Researcher: The target is a eukaryotic protein containing the helicase domain of the RNA cytidine acetyltransferase NAT10/TcmA. Its site comprises an exposed strand and neighbouring helices and loops.

Target: MTRDQAKALLTFVEAIADKSLRATVTLTAARGRGKSAALGLAMAAAIAYGYSNIFVTSPSPENLKTLFEFVFKGLDALGYEEHLDYDLVQSTNPALNKAIVRINIFRNHRQTVQYIHPEDAHVLGQAELLVIDEAAAIPLPMVRKLMGPAWR

Starting minibinder: SPPYIEIGEGPYAALSLIQAVELIAERSPPKEEEILRTAKALLKILLPEYDEEKREELEELAEEMKEEDPFFYRAVKEVFNE

Predicted structure:
Amino acid sequence: MTRDQAKALLTFVEAIADKSLRATVTLTAARGRGKSAALGLAMAAAIAYGYSNIFVTSPSPENLKTLFEFVFKGLDALGYEEHLDYDLVQSTNPALNKAIVRINIFRNHRQTVQYIHPEDAHVLGQAELLVIDEAAAIPLPMVRKLMGPAWR
Amino acid sequence: SPPYIEIGEGPYAALSLIQAVELIAERSPPKEEEILRTAKALLKILLPEYDEEKREELEELAEEMKEEDPFFYRAVKEVFNE
């Protein structure tokens, strides 16, 4: 058992004990189709398990094409149906080629996946899940601000 | 520190996915068998992204992780055995 594994266990115990302040789960990935696919599938799991406030970022919403492809494949595998259980919001900015910027989910309760630009870390409210795709392409000071206490 | 996972390379992306599912599920009260069904369903979506070499590496990783993450081991073995 490594020291890092012991610290991770203690962190989980502390988060569970503090039910009034749920710590944000953070998932990051460097560039790579398989990494973006895994991120998207993990987001689908979070949606299925009732996470209400999910934020996703990357250098641009256009960079999330693979991630969202796998969010939808994951949601389909978990029994979600577009227009019955969720709707997409696409950017109206012509430069972004209708990139998805939000998913509104309304199967059991209201849940959202919201794209934020890395510069806009201040709009992160109490996020239950934060996903950072292509993290190496985001300036390091912005990544540190986005991750907050999760930054090592 | 808050819970955090960086998605790994190649077959480690599948490990990272399953570990993320485990972490996500701990904060919500689904039954263990439901968590396994979810993990297997998502892994089946990820597997077509892998060529034969990566699938072999994933199976080897599952054997290596049998003691450290038996849930990951079981999910991978059950998906490959169906």
């Amino acid at each position: 058992m490594t020291r890092d594994q012991a610290k991770a266990l203690l962190t989980f115990v502390e988060a569970i004990a503090d039910k009034s302040l749920r710590a944000t789960v953070t998932l990051t990935a460097a560039r790579g189709r398989g990494k973006s696919a895994a991120l998207g599938l993990a987001m689908a799991a979070a949606i299925a398990y009732g996470y209400s406030n999910i934020f996703v970022t990357s250098p641009s919403p256009e960079n999330l094409k693979t991630l969202f492809e796998f969010v939808f494949k994951g949601l389909d595998a978990l029994g979600y149906e577009e227009h019955l259980d969720y709707d997409l919001v696409q950017s109206t900015n012509p430069a972004l080629n209708k990139a998805i910027v939000r998913i509104n989910i309304f199967r059991n309760h209201r849940q959202t996946v919201q794209y934020i630009h890395p510069e806009d870390a201040h709009v992160l409210g109490q996020a239950e899940l934060l996903v950072i795709d292509e993290a190496a392409a985001i300036p390091l000071p912005m990544v540190r601000k986005l991750m907050g206490p999760a930054w090592r | 520190s808050p819970p955090y996972i960086e998605i790994g390379e190649g077959p480690y992306a599948a490990l990272s996915l399953i570990q993320a599912v485990e972490l996500i599920a701990e904060r919500s009260p689904p039954k263990e068998e439901e968590i396994l069904r979810t993990a297997k369903a998502l892994l089946k979506i990820l597997l077509p992204e892998y060529d034969e070499e990566k699938r072999e590496e994933l199976e080897e990783l599952a054997e290596e992780m049998k003691e450290e993450d038996p849930f990951f081991y079981r999910a991978v073995k059950e998906v490959f055995n169906e």

Modeller: The structures are predictions, and every binding effect is computed from them rather than measured. Each candidate is compared with its parent, the best design so far.

Researcher: Binder Pro2 touches target Ala150, and binder Leu42 meets target Leu41, Ala45, Gly74 and Leu78. Should I worry about changing proline 2 to asparagine and leucine 42 to alanine?

Modeller: No, predicted binding improves, making this the parent. Asn2 hydrogen-bonds to target Thr24's backbone, while Ala42 only grazes target Leu41. The added bond or reduced crowding could be responsible.

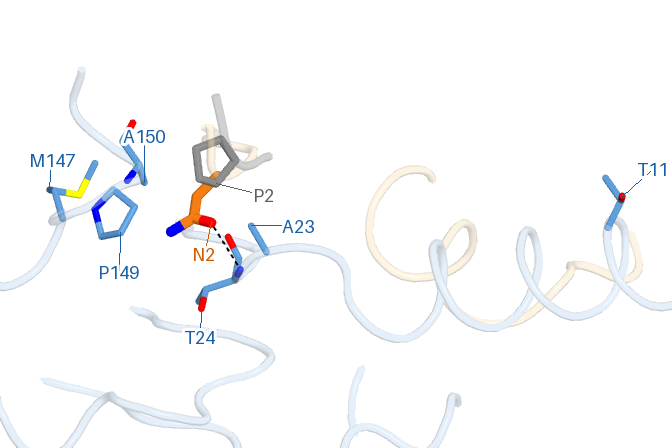
Proline 2 (gray) to asparagine (orange), with target Thr24 and Ala150 in blue. Throughout, dashed lines are the polar contacts of just the one model drawn; the description keeps to bonds found in a majority of the models.

Researcher: Binder Ile5 bonds to the backbone of target Thr26 and Thr28 and, like binder Ala20, touches target Leu27. How does isoleucine 5 to leucine with alanine 20 to glutamate fare?

Modeller: Far worse in the prediction, with no reliable placement. Burying a charge or reshaping the strand's side chain might explain it.

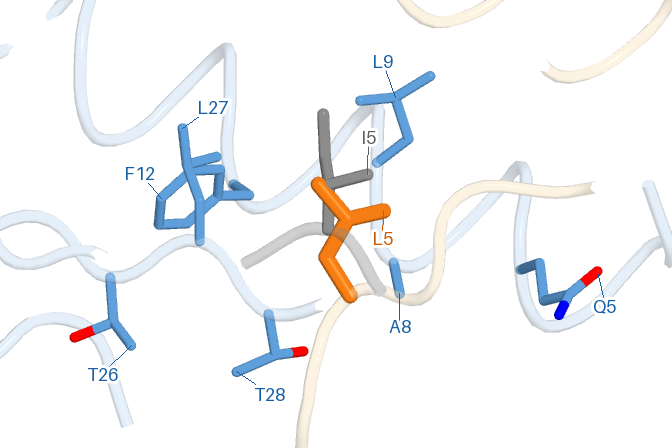
Isoleucine 5 to leucine, beside target Thr26, Leu27 and Thr28.

Researcher: Binder Ile24 sits among target Ala42, Ala46, Tyr49 and Tyr51. Suppose we change isoleucine 24 to methionine?

Modeller: Binding would likely improve, and this becomes the parent. Met24 keeps those contacts and adds target Leu129, probably because its longer, flexible chain reaches deeper.

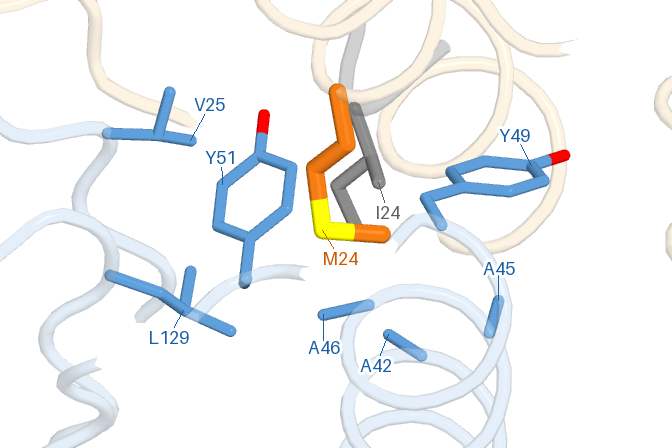
Isoleucine 24 to methionine, among target Ala42, Tyr51 and Leu129.

Researcher: Binder Pro3 rests on target Val25 and bonds to target Thr26's backbone. Is proline 3 to valine a risk?

Modeller: Yes, predicted binding worsens greatly. Val3 meets target Phe12 and adds a backbone bond to target Thr24, while binder Tyr4 leaves target Thr28. Proline may keep this segment aligned.

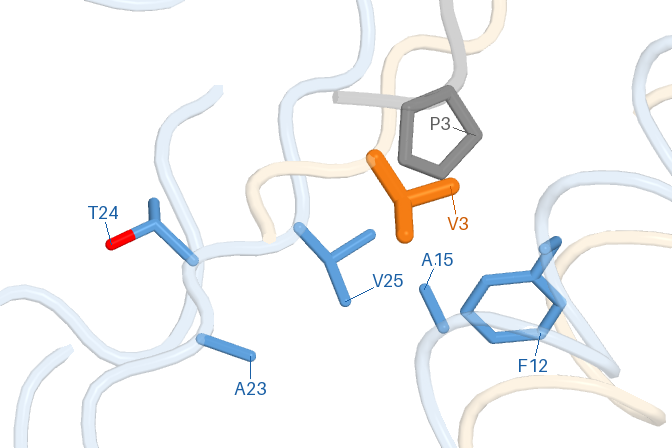
Proline 3 to valine, near target Phe12, Thr24 and Val25.

Researcher: Binder Leu46, in the second helix, contacts target Leu41. How does leucine 46 to alanine compare?

Modeller: It is predicted to fare far worse. Alanine hardly reaches that leucine, suggesting lost hydrophobic packing.

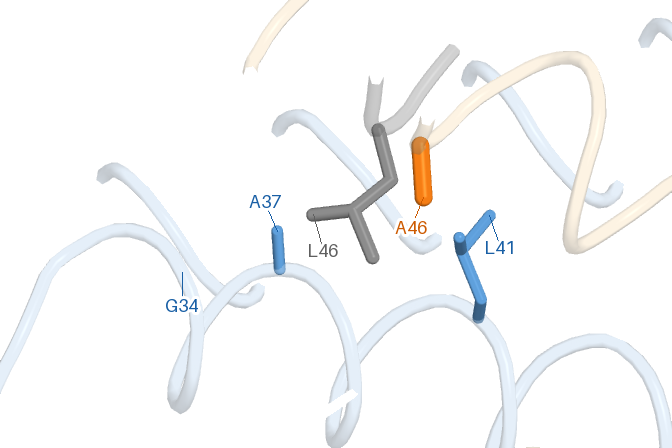
Leucine 46 to alanine, facing target Gly34, Ala37 and Leu41.

Researcher: Binder Glu9 forms a salt bridge with target Lys35, and Met24 reaches target Leu129. What would glutamate 9 to aspartate with methionine 24 to isoleucine do?

Modeller: Binding would probably weaken. The bridge survives, but packing against both target residues disappears, so either shortening could contribute.

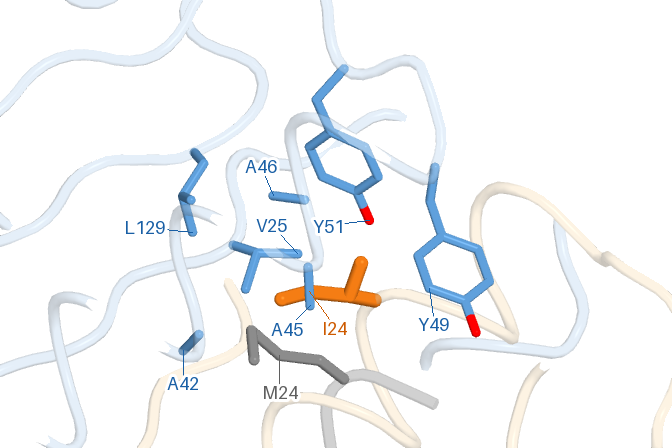
Methionine 24 to isoleucine, among target Ala46, Tyr51 and Leu129.

Researcher: Binder Lys54, in the third helix, has no steady target contact. Should I fear lysine 54 to glutamate alongside glutamate 9 to aspartate at that salt bridge?

Modeller: Yes, modelled binding is much worse. Asp9 keeps the bridge, but the binder shifts. The contacts don't explain why.

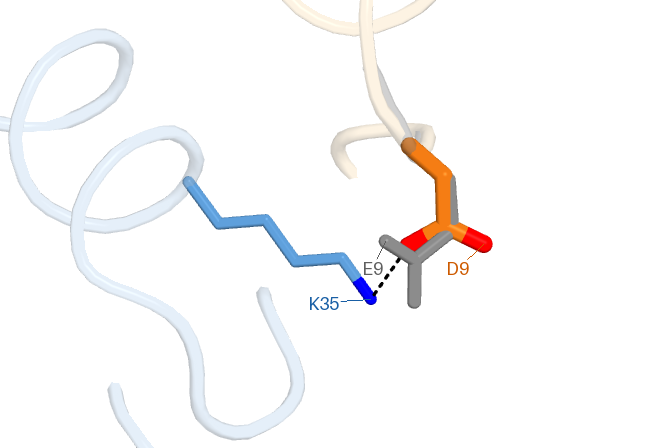
Glutamate 9 to aspartate, beside target Lys35.

Researcher: Binder Glu6, on the strand, only brushes target Thr28. How does glutamate 6 to arginine fare?

Modeller: About equally in the prediction, so the parent stays. Arginine makes similarly little contact, probably pointing toward solvent.

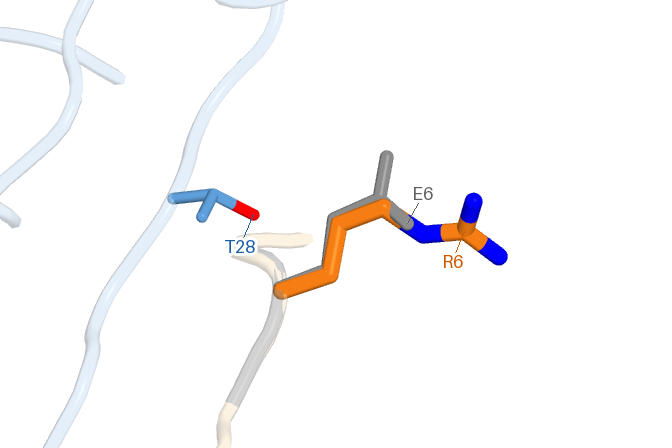
Glutamate 6 to arginine, beside target Thr28.

Researcher: Suppose the same position goes from glutamate 6 to lysine?

Modeller: Binding would probably weaken. Lysine also just brushes target Thr28, and neither contacts nor charge explain its difference from arginine.

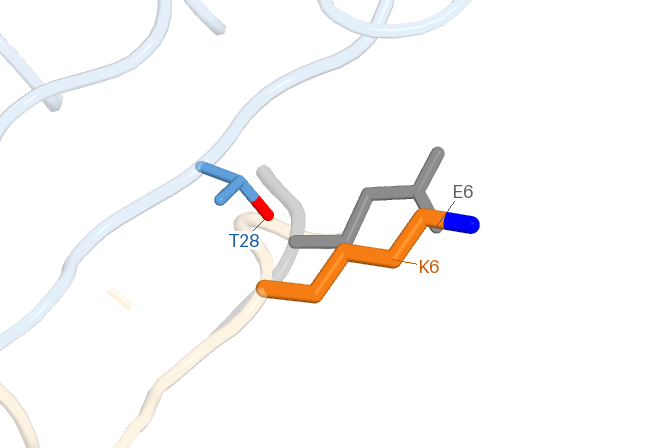
Glutamate 6 to lysine, beside target Thr28.

Researcher: Binder Tyr4 contacts target Thr28 and Met147. Binder Ile7 bonds to that threonine's backbone and nestles against target Ala29, Lys35 and Leu39. Could tyrosine 4 to leucine with isoleucine 7 to glutamate hurt?

Modeller: Yes, the prediction is far worse and gives no dependable pose. A charge in a largely nonpolar pocket is one plausible cause, losing the aromatic ring another.

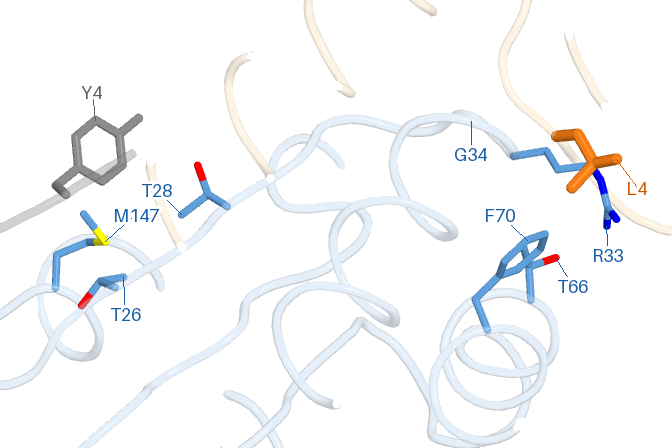
Tyrosine 4 to leucine, overlaid on the parent's pose near target Thr28 and Met147.

Researcher: In that same pocket, how does isoleucine 7 to tryptophan fare alone?

Modeller: Far worse by prediction, with the binder's placement uncertain. Tryptophan is hydrophobic but probably too bulky here.

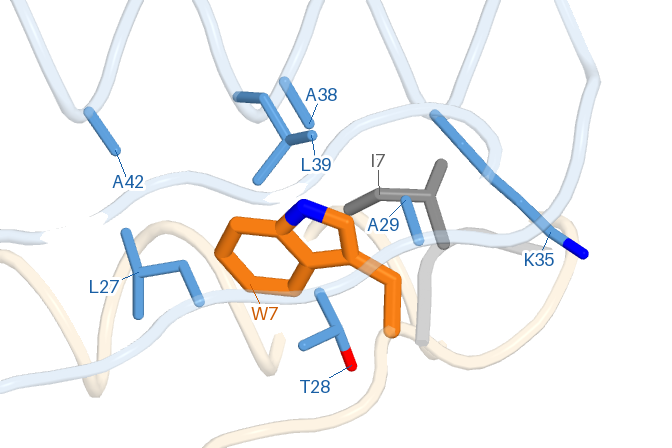
Isoleucine 7 to tryptophan, near target Ala29, Lys35 and Leu39.

Researcher: Binder Ala25, in the first helix, lies against target Tyr49. What would alanine 25 to phenylalanine do?

Modeller: Binding would likely weaken sharply. Phe25 scarcely meets the tyrosine, and binder Ser28 loses its bond to that residue's backbone. The ring may prevent close approach.

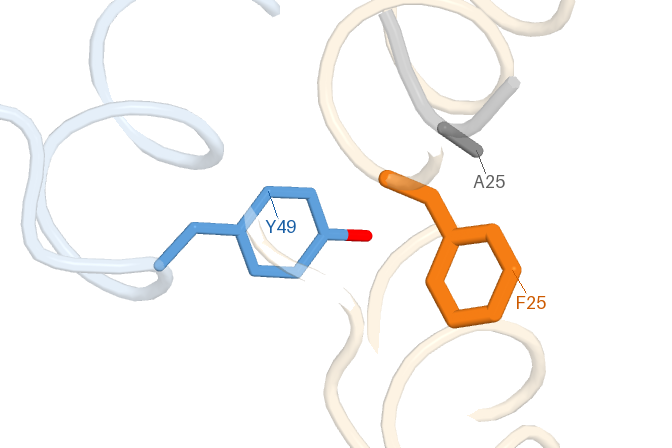
Alanine 25 to phenylalanine, beside target Tyr49.

Researcher: Besides making that bond, binder Ser28 touches target Tyr51, while binder Lys54 lacks a steady partner. Should serine 28 to lysine with lysine 54 to arginine worry me?

Modeller: No, binding is predicted to improve, and both carry forward. From its loop, Lys28 bonds to target Gly50's backbone and forms a salt bridge with target Glu128. That plausibly helps, though Arg54, still without steady contact, isn't tested separately.

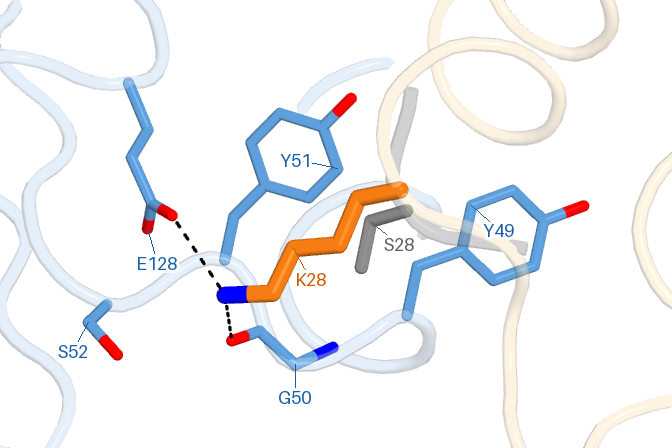
Serine 28 to lysine near target Gly50 and Glu128, with the old binder overlaid on the new pose.

Researcher: Binder Pro3 still rests on target Val25, and binder Tyr12 has no lasting target contact. How does proline 3 to valine with tyrosine 12 to aspartate compare?

Modeller: It is predicted to fare much worse. Val3 gains a backbone bond to target Thr24 but loses the Val25 packing. This echoes valine alone, although Asp12 may contribute.

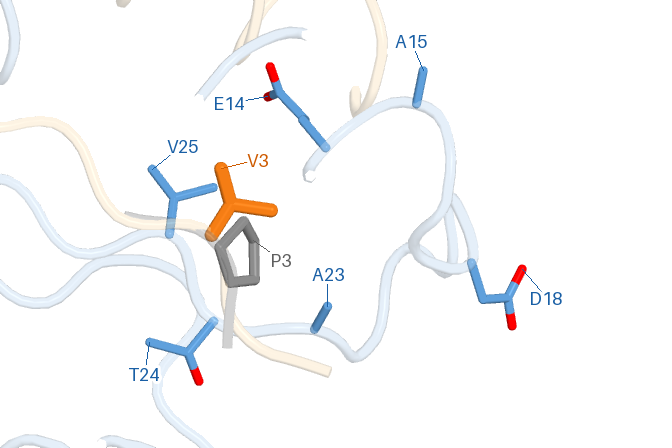
Proline 3 to valine, near target Thr24 and Val25.

Researcher: Binder Thr38, in the second helix, meets target Ala45 and Tyr49. Suppose we combine threonine 38 to asparagine with tyrosine 12 to arginine, off the interface?

Modeller: Binding would probably drop steeply. The pose shifts, Asn38 only skims target Tyr49 and Leu78, and Arg12 finds no steady partner. Losing threonine's methyl group may matter, but neither substitution is isolated.

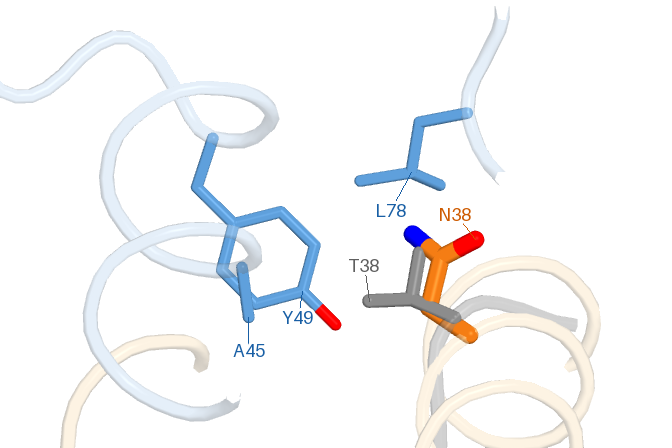
Threonine 38 to asparagine, near target Ala45, Tyr49 and Leu78.

Researcher: Binder Asn2 bonds to target Thr24, and binder Lys28 to target Gly50 and Glu128. Is asparagine 2 to tyrosine with lysine 28 to serine a concern?

Modeller: Yes, expected binding is far worse. Tyr2 leans on target Ala150 and Ser28 grazes target Tyr49, probably too little to replace the lost polar links.

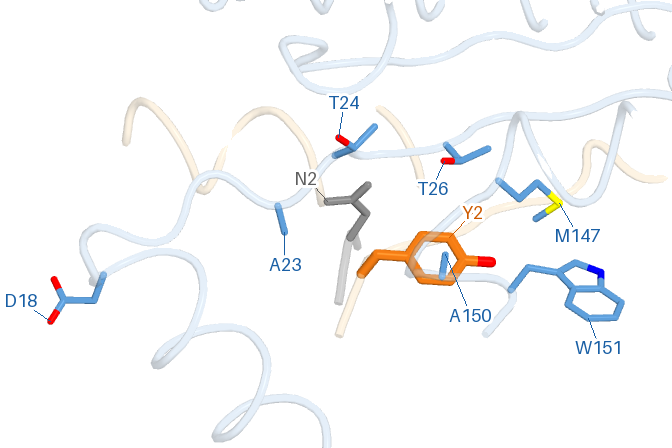
Asparagine 2 to tyrosine, near target Thr24 and Ala150.

Researcher: Binder Leu46 now only brushes target Gly34, Ala37 and Leu41. How does leucine 46 to alanine fare in this parent?

Modeller: Again far worse in the prediction, with alanine just grazing target Leu41. Such light contacts don't explain the loss; leucine may also support the binder's fold.

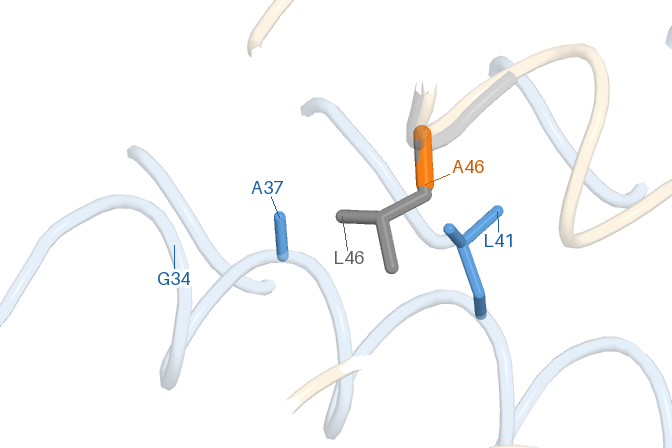
Leucine 46 to alanine, facing target Gly34, Ala37 and Leu41.

Researcher: Binder Ala20 touches target Leu27, while binder Glu68, in the third helix, has no steady contact. What would alanine 20 to isoleucine with glutamate 68 to aspartate do?

Modeller: Binding would likely weaken greatly. The binder docks differently, with Ile20 against target Ala15 and Ile16 and Asp68 still unengaged. Crowding at position 20 is plausible but unproven.

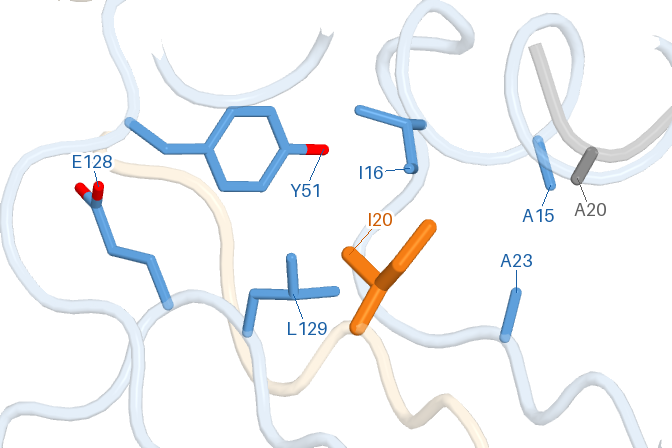
Alanine 20 to isoleucine near target Ala15, Ile16 and Ala23, with the old binder overlaid on the new pose.

Researcher: Which design comes out best?

Modeller: The one carrying Asn2, Met24, Lys28, Ala42 and Arg54. It is predicted to bind far better than the start, with a confidently modelled interface.

Its sequence: SNPYIEIGEGPYAALSLIQAVELMAERKPPKEEEILRTAKAALKILLPEYDEERREELEELAEEMKEEDPFFYRAVKEVFNE

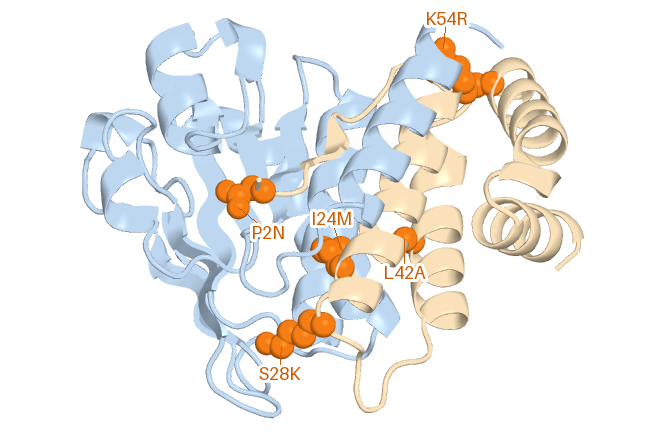
The final complex, with the target pale blue, the binder pale orange and substituted side chains as orange spheres.

Researcher: So what does this target want from a binder?

Modeller: The predictions favor backbone pairing with target Thr26 and Thr28, with binder Pro3, Tyr4, Ile5 and Ile7 supplying closely fitted, largely nonpolar side chains. Along the binder's helices, they favor a long, flexible Met24 reaching target Leu129, a small Ala25 against target Tyr49, and leucine over alanine at 46.

Around that core, the preferred design links binder Asn2 to target Thr24, binder Glu9 to target Lys35, and binder Lys28 to target Glu128. Support for these, and for keeping binder Tyr4, Ile5, Ala20 and Thr38, comes only from paired substitutions. The predictions discourage valine at binder position 3, lysine at 6, large rings at 7 or 25 and, more tentatively, charge at 7 or 20.